Designing a nanobody against a bacterial Lcl C-terminal domain-containing protein

A tyrosine sits on a strand of this bacterial Lcl C-terminal domain-containing protein, in a site it shares with phenylalanines, methionines and a few acidic residues. That site is our target, and the binder is a nanobody.

Target sequence: MRSSVLSTLLLSLLVPVTADAGCITPDGDGFVLQGDEATSREHGLTWKRCAIGMQWDAGAGACSGAARDLGLNEAIEYAARQGDGWRVPTGQELETLILDTCEGPKIDSVAFPDIAATDFGDGALFWTSSEAMPDMFYFFDFTNGFFDMHSQGFHLSVLLVKDSARR

Starting nanobody: QLQLQESGPGLVKPSETLSLTCTVSGGSMSSRSFFDGWIRQPPGKGLEWIGHILYSGRASYNPSLENRVTISVDTSKNQFSLKLSSVTAADTAVYYCARSVVWDPAGFHRGQGTLVTVSS

Predicted complex (target, then binder):
């Protein structure tokens, strides 16, 4: 039970930067999608499209299985074992995925089709490697696009990232 | 340069409310790029997170304390506060106010701390 984190989110954190009143319908256009990877066109980052524990299903064009929530240290060790530069994202890196969508999770659901935005009060909560306080690290909640912090031993989902190949 | 300074009584009687204020200088009180909060260190023990708040007034508290703790912000005075009700000797600790500047690797800042003793 996440009693201390319930509703800690700040609605004002996602203030629109322009006079534009419109939300965004995801179209995947910010990414080059190649199998289980999404490469940002604007940022030099390549992402796994599936959270740790899920597997890309090329036939379905989506992830299968269920996310495997991990403590942060376990997630870092898991990423290191994947090699090829995969890592747990920093908060700034994960923040680049936040999208002010009209419906559903605050992420591009064309690029990331299996991020949960449940009706049960549980968000799609994702670790960052960015430390906020001793033993407390930032995470994002894609249900609302806000971040908060939790102890590193708490189990959350992870999207892996790496630097894109040099251009 | 950002500075945080705790103030408040150093001695509190059991069953009363511990009340501390943190005065912030050299930084903003109304930015969405930080969390302000309180941590404490009981004698001979490690740091314990009490709770934090963003400038909009949304707070998160340590579950072990959440029914006794309130953190508030007064942006007009550049202050935020801690109230911890129904204290016992177990609440004796050095109390620190703190700020986490979002995404900054050197973004954790705390005051020098103030000892609060709960004694009958």

All structures and binding effects here come from computation rather than measurement. Residues are numbered sequentially along each chain, without antibody conventions.

The tyrosine is target Y138, initially contacted by the nanobody's F35 in CDR1 and V102 and W103 in CDR3. Each mutant is compared with the reference, the best design so far, beginning with the starting nanobody.

1. Problem: What do H52E and S60Q do in CDR2? Solution: They bring a large predicted loss. In the reference, both binder residues hydrogen-bond to target D148, and H52 also rests against target M149. The mutant cannot be placed reliably, so its contacts are unknown. Glutamate beside an aspartate could cause repulsion, but the two mutations are not separated.

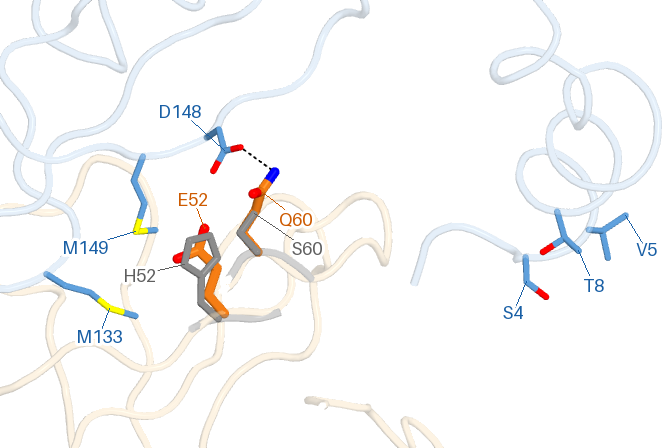
H52E and S60Q near target D148, M149 and M133, with old side chains gray, new ones orange and target residues blue. In every panel, a dashed line is a polar contact in that particular model; only those that persist from model to model count as bonds in the text.

2. Problem: How does Y61T in CDR2 fare with S100R and V101L in CDR3? Solution: This mutant is a far poorer predicted binder. Binder S100 originally hydrogen-bonds to the backbone of target A132, V101 grazes target Y138, and Y61 has no stable contact. Arginine may be too bulky for the serine's place, though the mutant's position is too uncertain to confirm this.

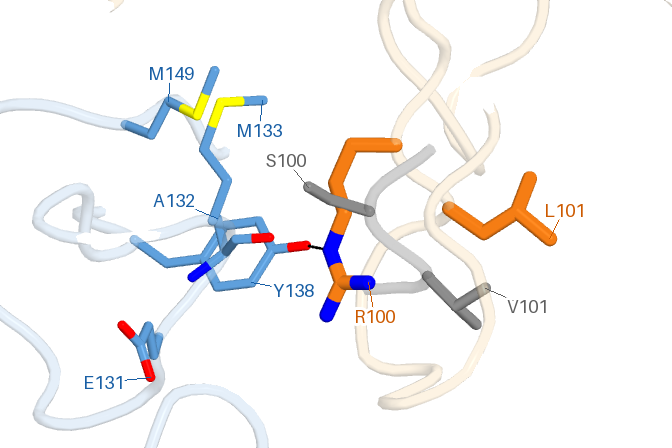
S100R and V101L near target A132, M133 and Y138.

3. Problem: What follows from Y55Q and Y61F in CDR2, plus F108T in CDR3? Solution: The result is a predicted loss. Neither CDR2 position holds a steady contact before or after. Binder F108 lies against target M133 and P134, whereas threonine hydrogen-bonds to the backbone of target A132. The nanobody also shifts, so the lost ring is only one possible cause.

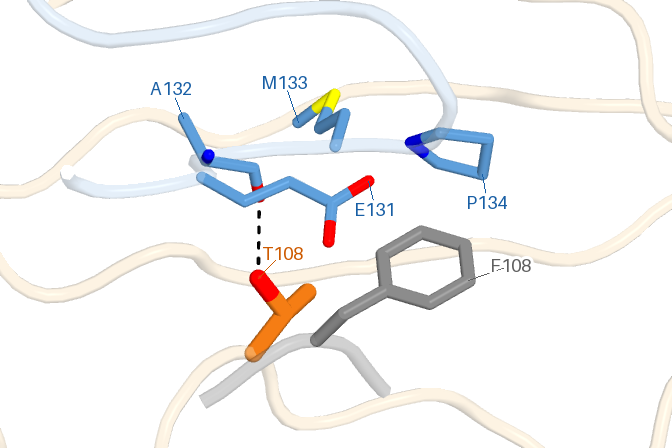
F108T beside target A132, M133 and P134.

4. Problem: What happens with S31D and F35I in CDR1? Solution: The mutant is a better predicted binder and becomes the reference. Binder position 31 stays off the interface. Isoleucine keeps the phenylalanine's contacts with target Y138, F147 and M149, but leaves D148. The nanobody shifts: its I39 meets target P134, while P105 and the backbone of W103 engage target Q92. A smaller hydrophobic residue may allow better seating, although neither mutation is tested alone.

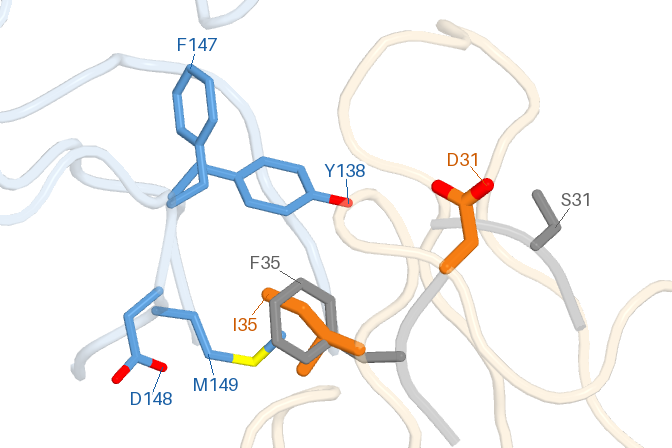
F35I and S31D with target Y138, F147, D148 and M149.

5. Problem: How does CDR1 respond to R32S, I35L and D36G? Solution: Predicted binding falls sharply. Leucine retains target Y138 and M149 but misses F147, glycine drops a faint contact with target M133, and binder position 32 has no steady partner either way. The backbone hydrogen bond to target Q92 also disappears. Side-chain branching at 35 may matter, or glycine may loosen the loop.

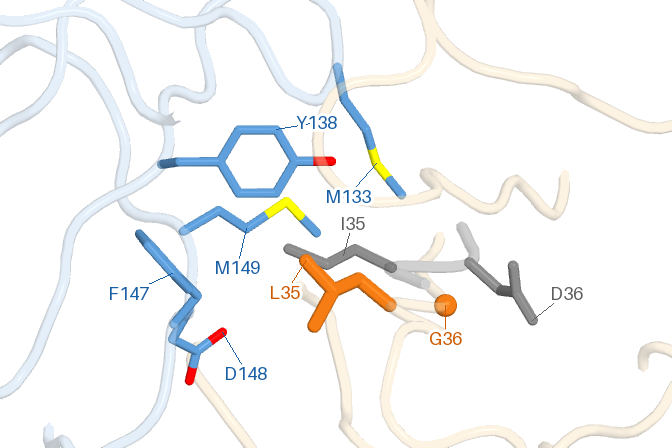
I35L and D36G near target M133, Y138, F147 and M149.

6. Problem: What do S100L and F108V do in CDR3? Solution: Together they give a large predicted loss. Leucine touches target A132, Y138 and M149 but cannot make serine's side-chain hydrogen bond to the A132 backbone. Valine only brushes target A132 and M133, where phenylalanine lay against M133 and P134. Binder I39 and L47 also lose target P134, suggesting a poorer fit around that loop.

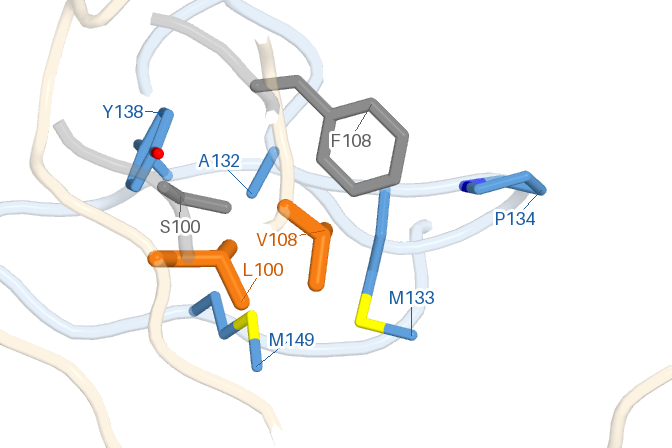
S100L and F108V among target A132, M133, P134, Y138 and M149.

7. Problem: What about W103L and F108D, also in CDR3? Solution: This is a predicted gain, and both mutations enter the reference. Leucine preserves the backbone hydrogen bond to target Q92 and the contact with E95, while giving up F147. Aspartate leaves target M133 and P134 and just reaches A132. Elsewhere, binder R32 gains a hydrogen bond to the backbone of target G145, and H52 meets target M133. These adjustments may help, since the local contacts do not explain the gain.

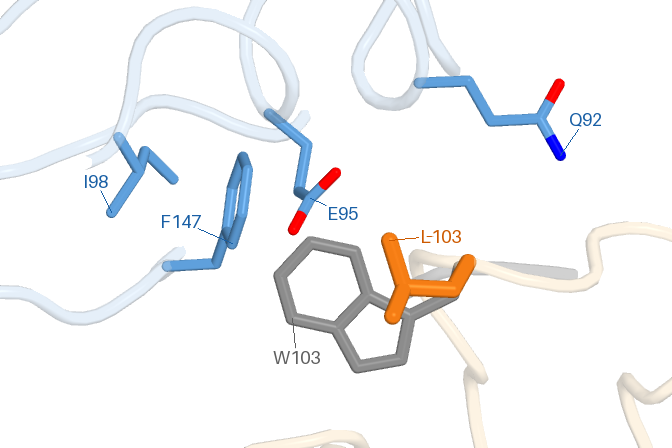
W103L beside target Q92, E95 and F147.

8. Problem: What is the effect of R32K and S33Y in CDR1? Solution: Predicted binding is about level, so the reference stays. Where serine had no steady partner, tyrosine hydrogen-bonds to target E95 and lies against E95 and F147. Lysine, however, loses arginine's bond to the backbone of target G145. The two effects may cancel.

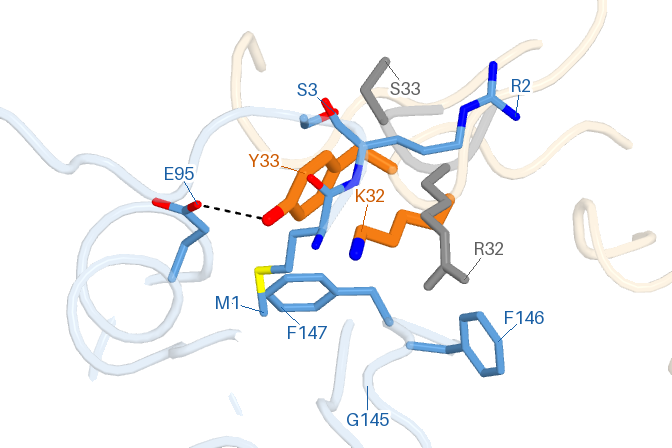
R32K and S33Y near target E95, G145, F146 and F147.

9. Problem: How do D36V, L54R and V102I, one in each CDR, fare? Solution: They make a much poorer predicted binder. Arginine keeps leucine's contacts with target F146 and D148 and adds a salt bridge to D148, while binder positions 36 and 102 keep their partners. Yet binder W49 and H52 lose target M133, and R32 loses its bond to target G145. Those losses may outweigh the new charge pair.

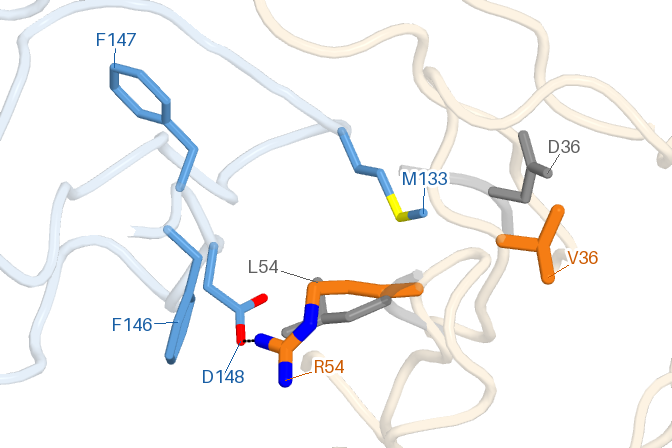
L54R and D36V with target M133, F146, F147 and D148.

10. Problem: What happens when S33Y is paired with S60G in CDR2? Solution: The prediction hardly moves, and neither mutation is kept. Tyrosine again engages target E95 and F147. Glycine removes a marginal contact with target D148, and binder L54 loses target F146. Either these losses offset the tyrosine, or its contacts add little.

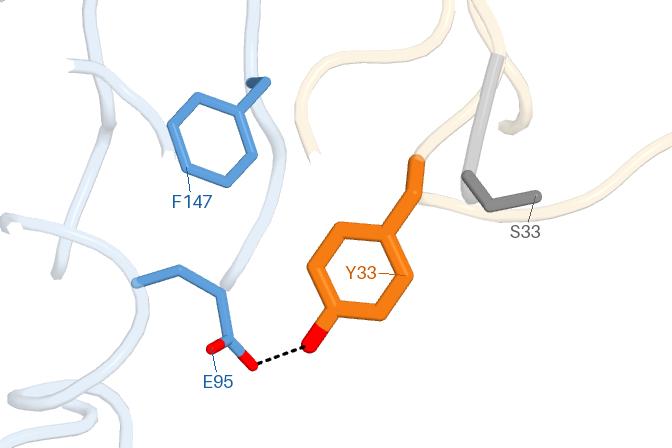
S33Y beside target E95 and F147.

11. Problem: What happens when S33Y joins Y55F in CDR2 and V101N in CDR3? Solution: A predicted gain makes this mutant the reference. Binder Y33 engages target E95 and F147 as before. N101 forms a backbone hydrogen bond to target Y138, which valine only grazed, while F55 touches target F146 more lightly than tyrosine did. Binder R32 and S100 lose their bonds to the target backbone. The new Y138 bond may contribute, but no single mutation can take the credit.

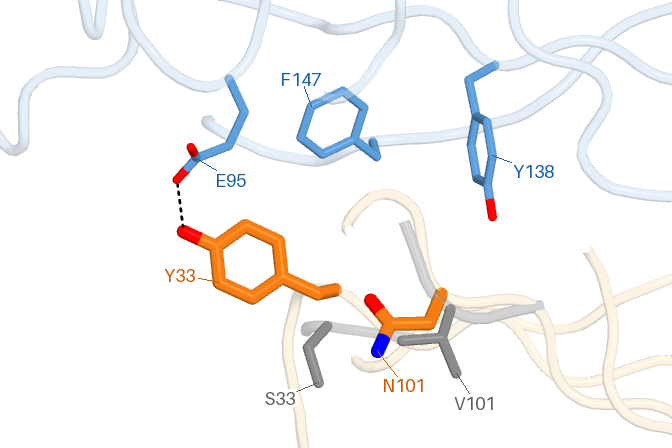
S33Y and V101N with target E95, Y138 and F147.

12. Problem: What do D36S in CDR1 and S56N in CDR2 change? Solution: Predicted binding is essentially unchanged, and the reference stands. Serine skims target M133 as aspartate did, and asparagine adds only a faint contact with target F146. Binder R32 and S100 regain their bonds to the backbones of target G145 and A132, without evident benefit.

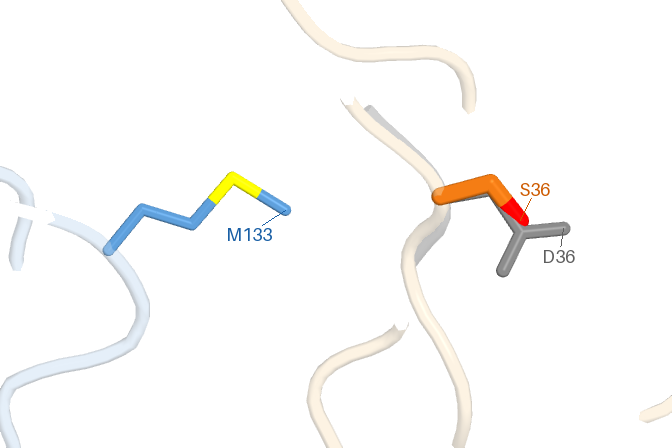
D36S beside target M133.

13. Problem: How do R32H and G37Y fare in CDR1? Solution: The predicted loss is large. In this reference, binder R32 forms a salt bridge with target D100, whereas the shorter, mostly neutral histidine only brushes target G145, F146 and F147. Tyrosine presses against target M133 and M149, where glycine scarcely reached M133, and binder I39 and L47 lose target P134. Both the missing charge and the added bulk are plausible causes.

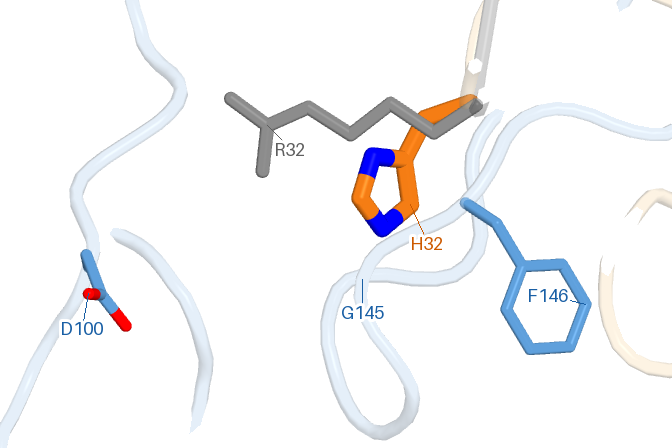
R32H near target D100, G145 and F146.

14. Problem: What comes of H52I and L54Y in CDR2? Solution: This is a far poorer predicted binder. Isoleucine keeps histidine's contacts with target M133 and M149 but loses its hydrogen bond to D148. Tyrosine retains leucine's contact with target D148 and adds a hydrogen bond, yet binder I35 loses target D148 and M149. Histidine may suit this spot because it offers both a packing surface and a polar group.

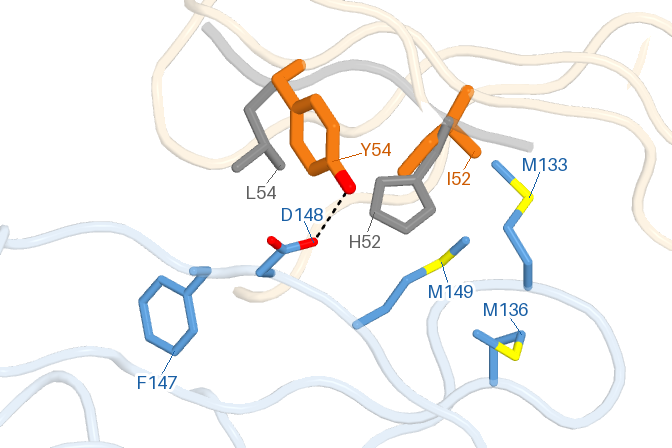
H52I and L54Y among target M133, D148 and M149.

15. Problem: What do M29L and S30T in CDR1 do alongside P105D in CDR3? Solution: The mutant is a comparable predicted binder and is not carried forward. Binder positions 29 and 30 have no steady target contact in either form. Aspartate sits against target Q92 more fully than proline did, with no apparent net effect.

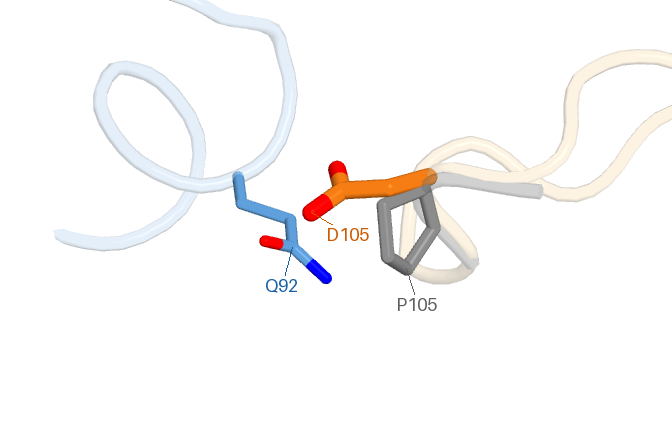
P105D beside target Q92.

The best design overall is mutant 11, a far better predicted binder than the start, with a confidently modelled interface. It carries S31D, S33Y, F35I, Y55F, V101N, W103L and F108D.

Final nanobody: QLQLQESGPGLVKPSETLSLTCTVSGGSMSDRYFIDGWIRQPPGKGLEWIGHILFSGRASYNPSLENRVTISVDTSKNQFSLKLSSVTAADTAVYYCARSNVLDPAGDHRGQGTLVTVSS

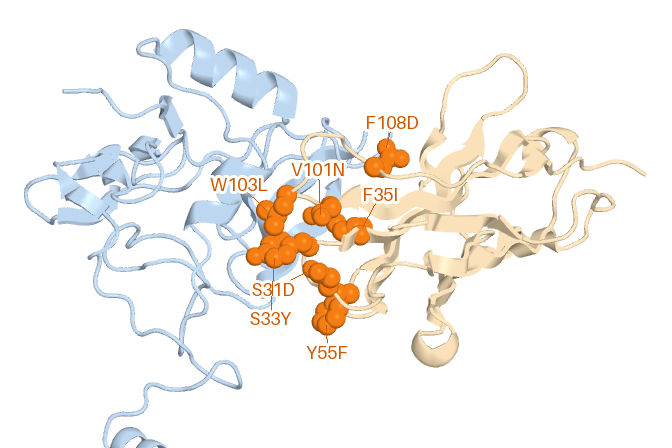
The final complex, with the target pale blue, the binder pale orange and side chains that differ from the start as orange spheres.

What does this target want? The predictions favor moderately sized hydrophobic side chains over its aromatic and methionine surface. Binder I35 and V102 cover target Y138, while framework residues I39, L47 and W49 together cover target M133, P134 and M136. CDR3 adds backbone hydrogen bonds, from N101 and V102 to target Y138 and from L103 to target Q92. Aromatic rings at binder positions 103 and 108 appear dispensable.

For the target's acidic residues, the predictions favor polar partners: histidine at binder position 52 for target D148, and arginine at 32 for target D100. Tyrosine at 33 consistently reaches target E95 and F147, though it accompanies a predicted gain in only one combination.

The predictions disfavor combinations that replace binder H52, put bulk at G37 or S100, or include I35L with D36G, or D36V with L54R. Because these mutations come in groups, each warning is an inference. A new hydrogen bond or salt bridge is no assurance of a predicted gain, especially when packing around target M133, P134 and M149 is lost.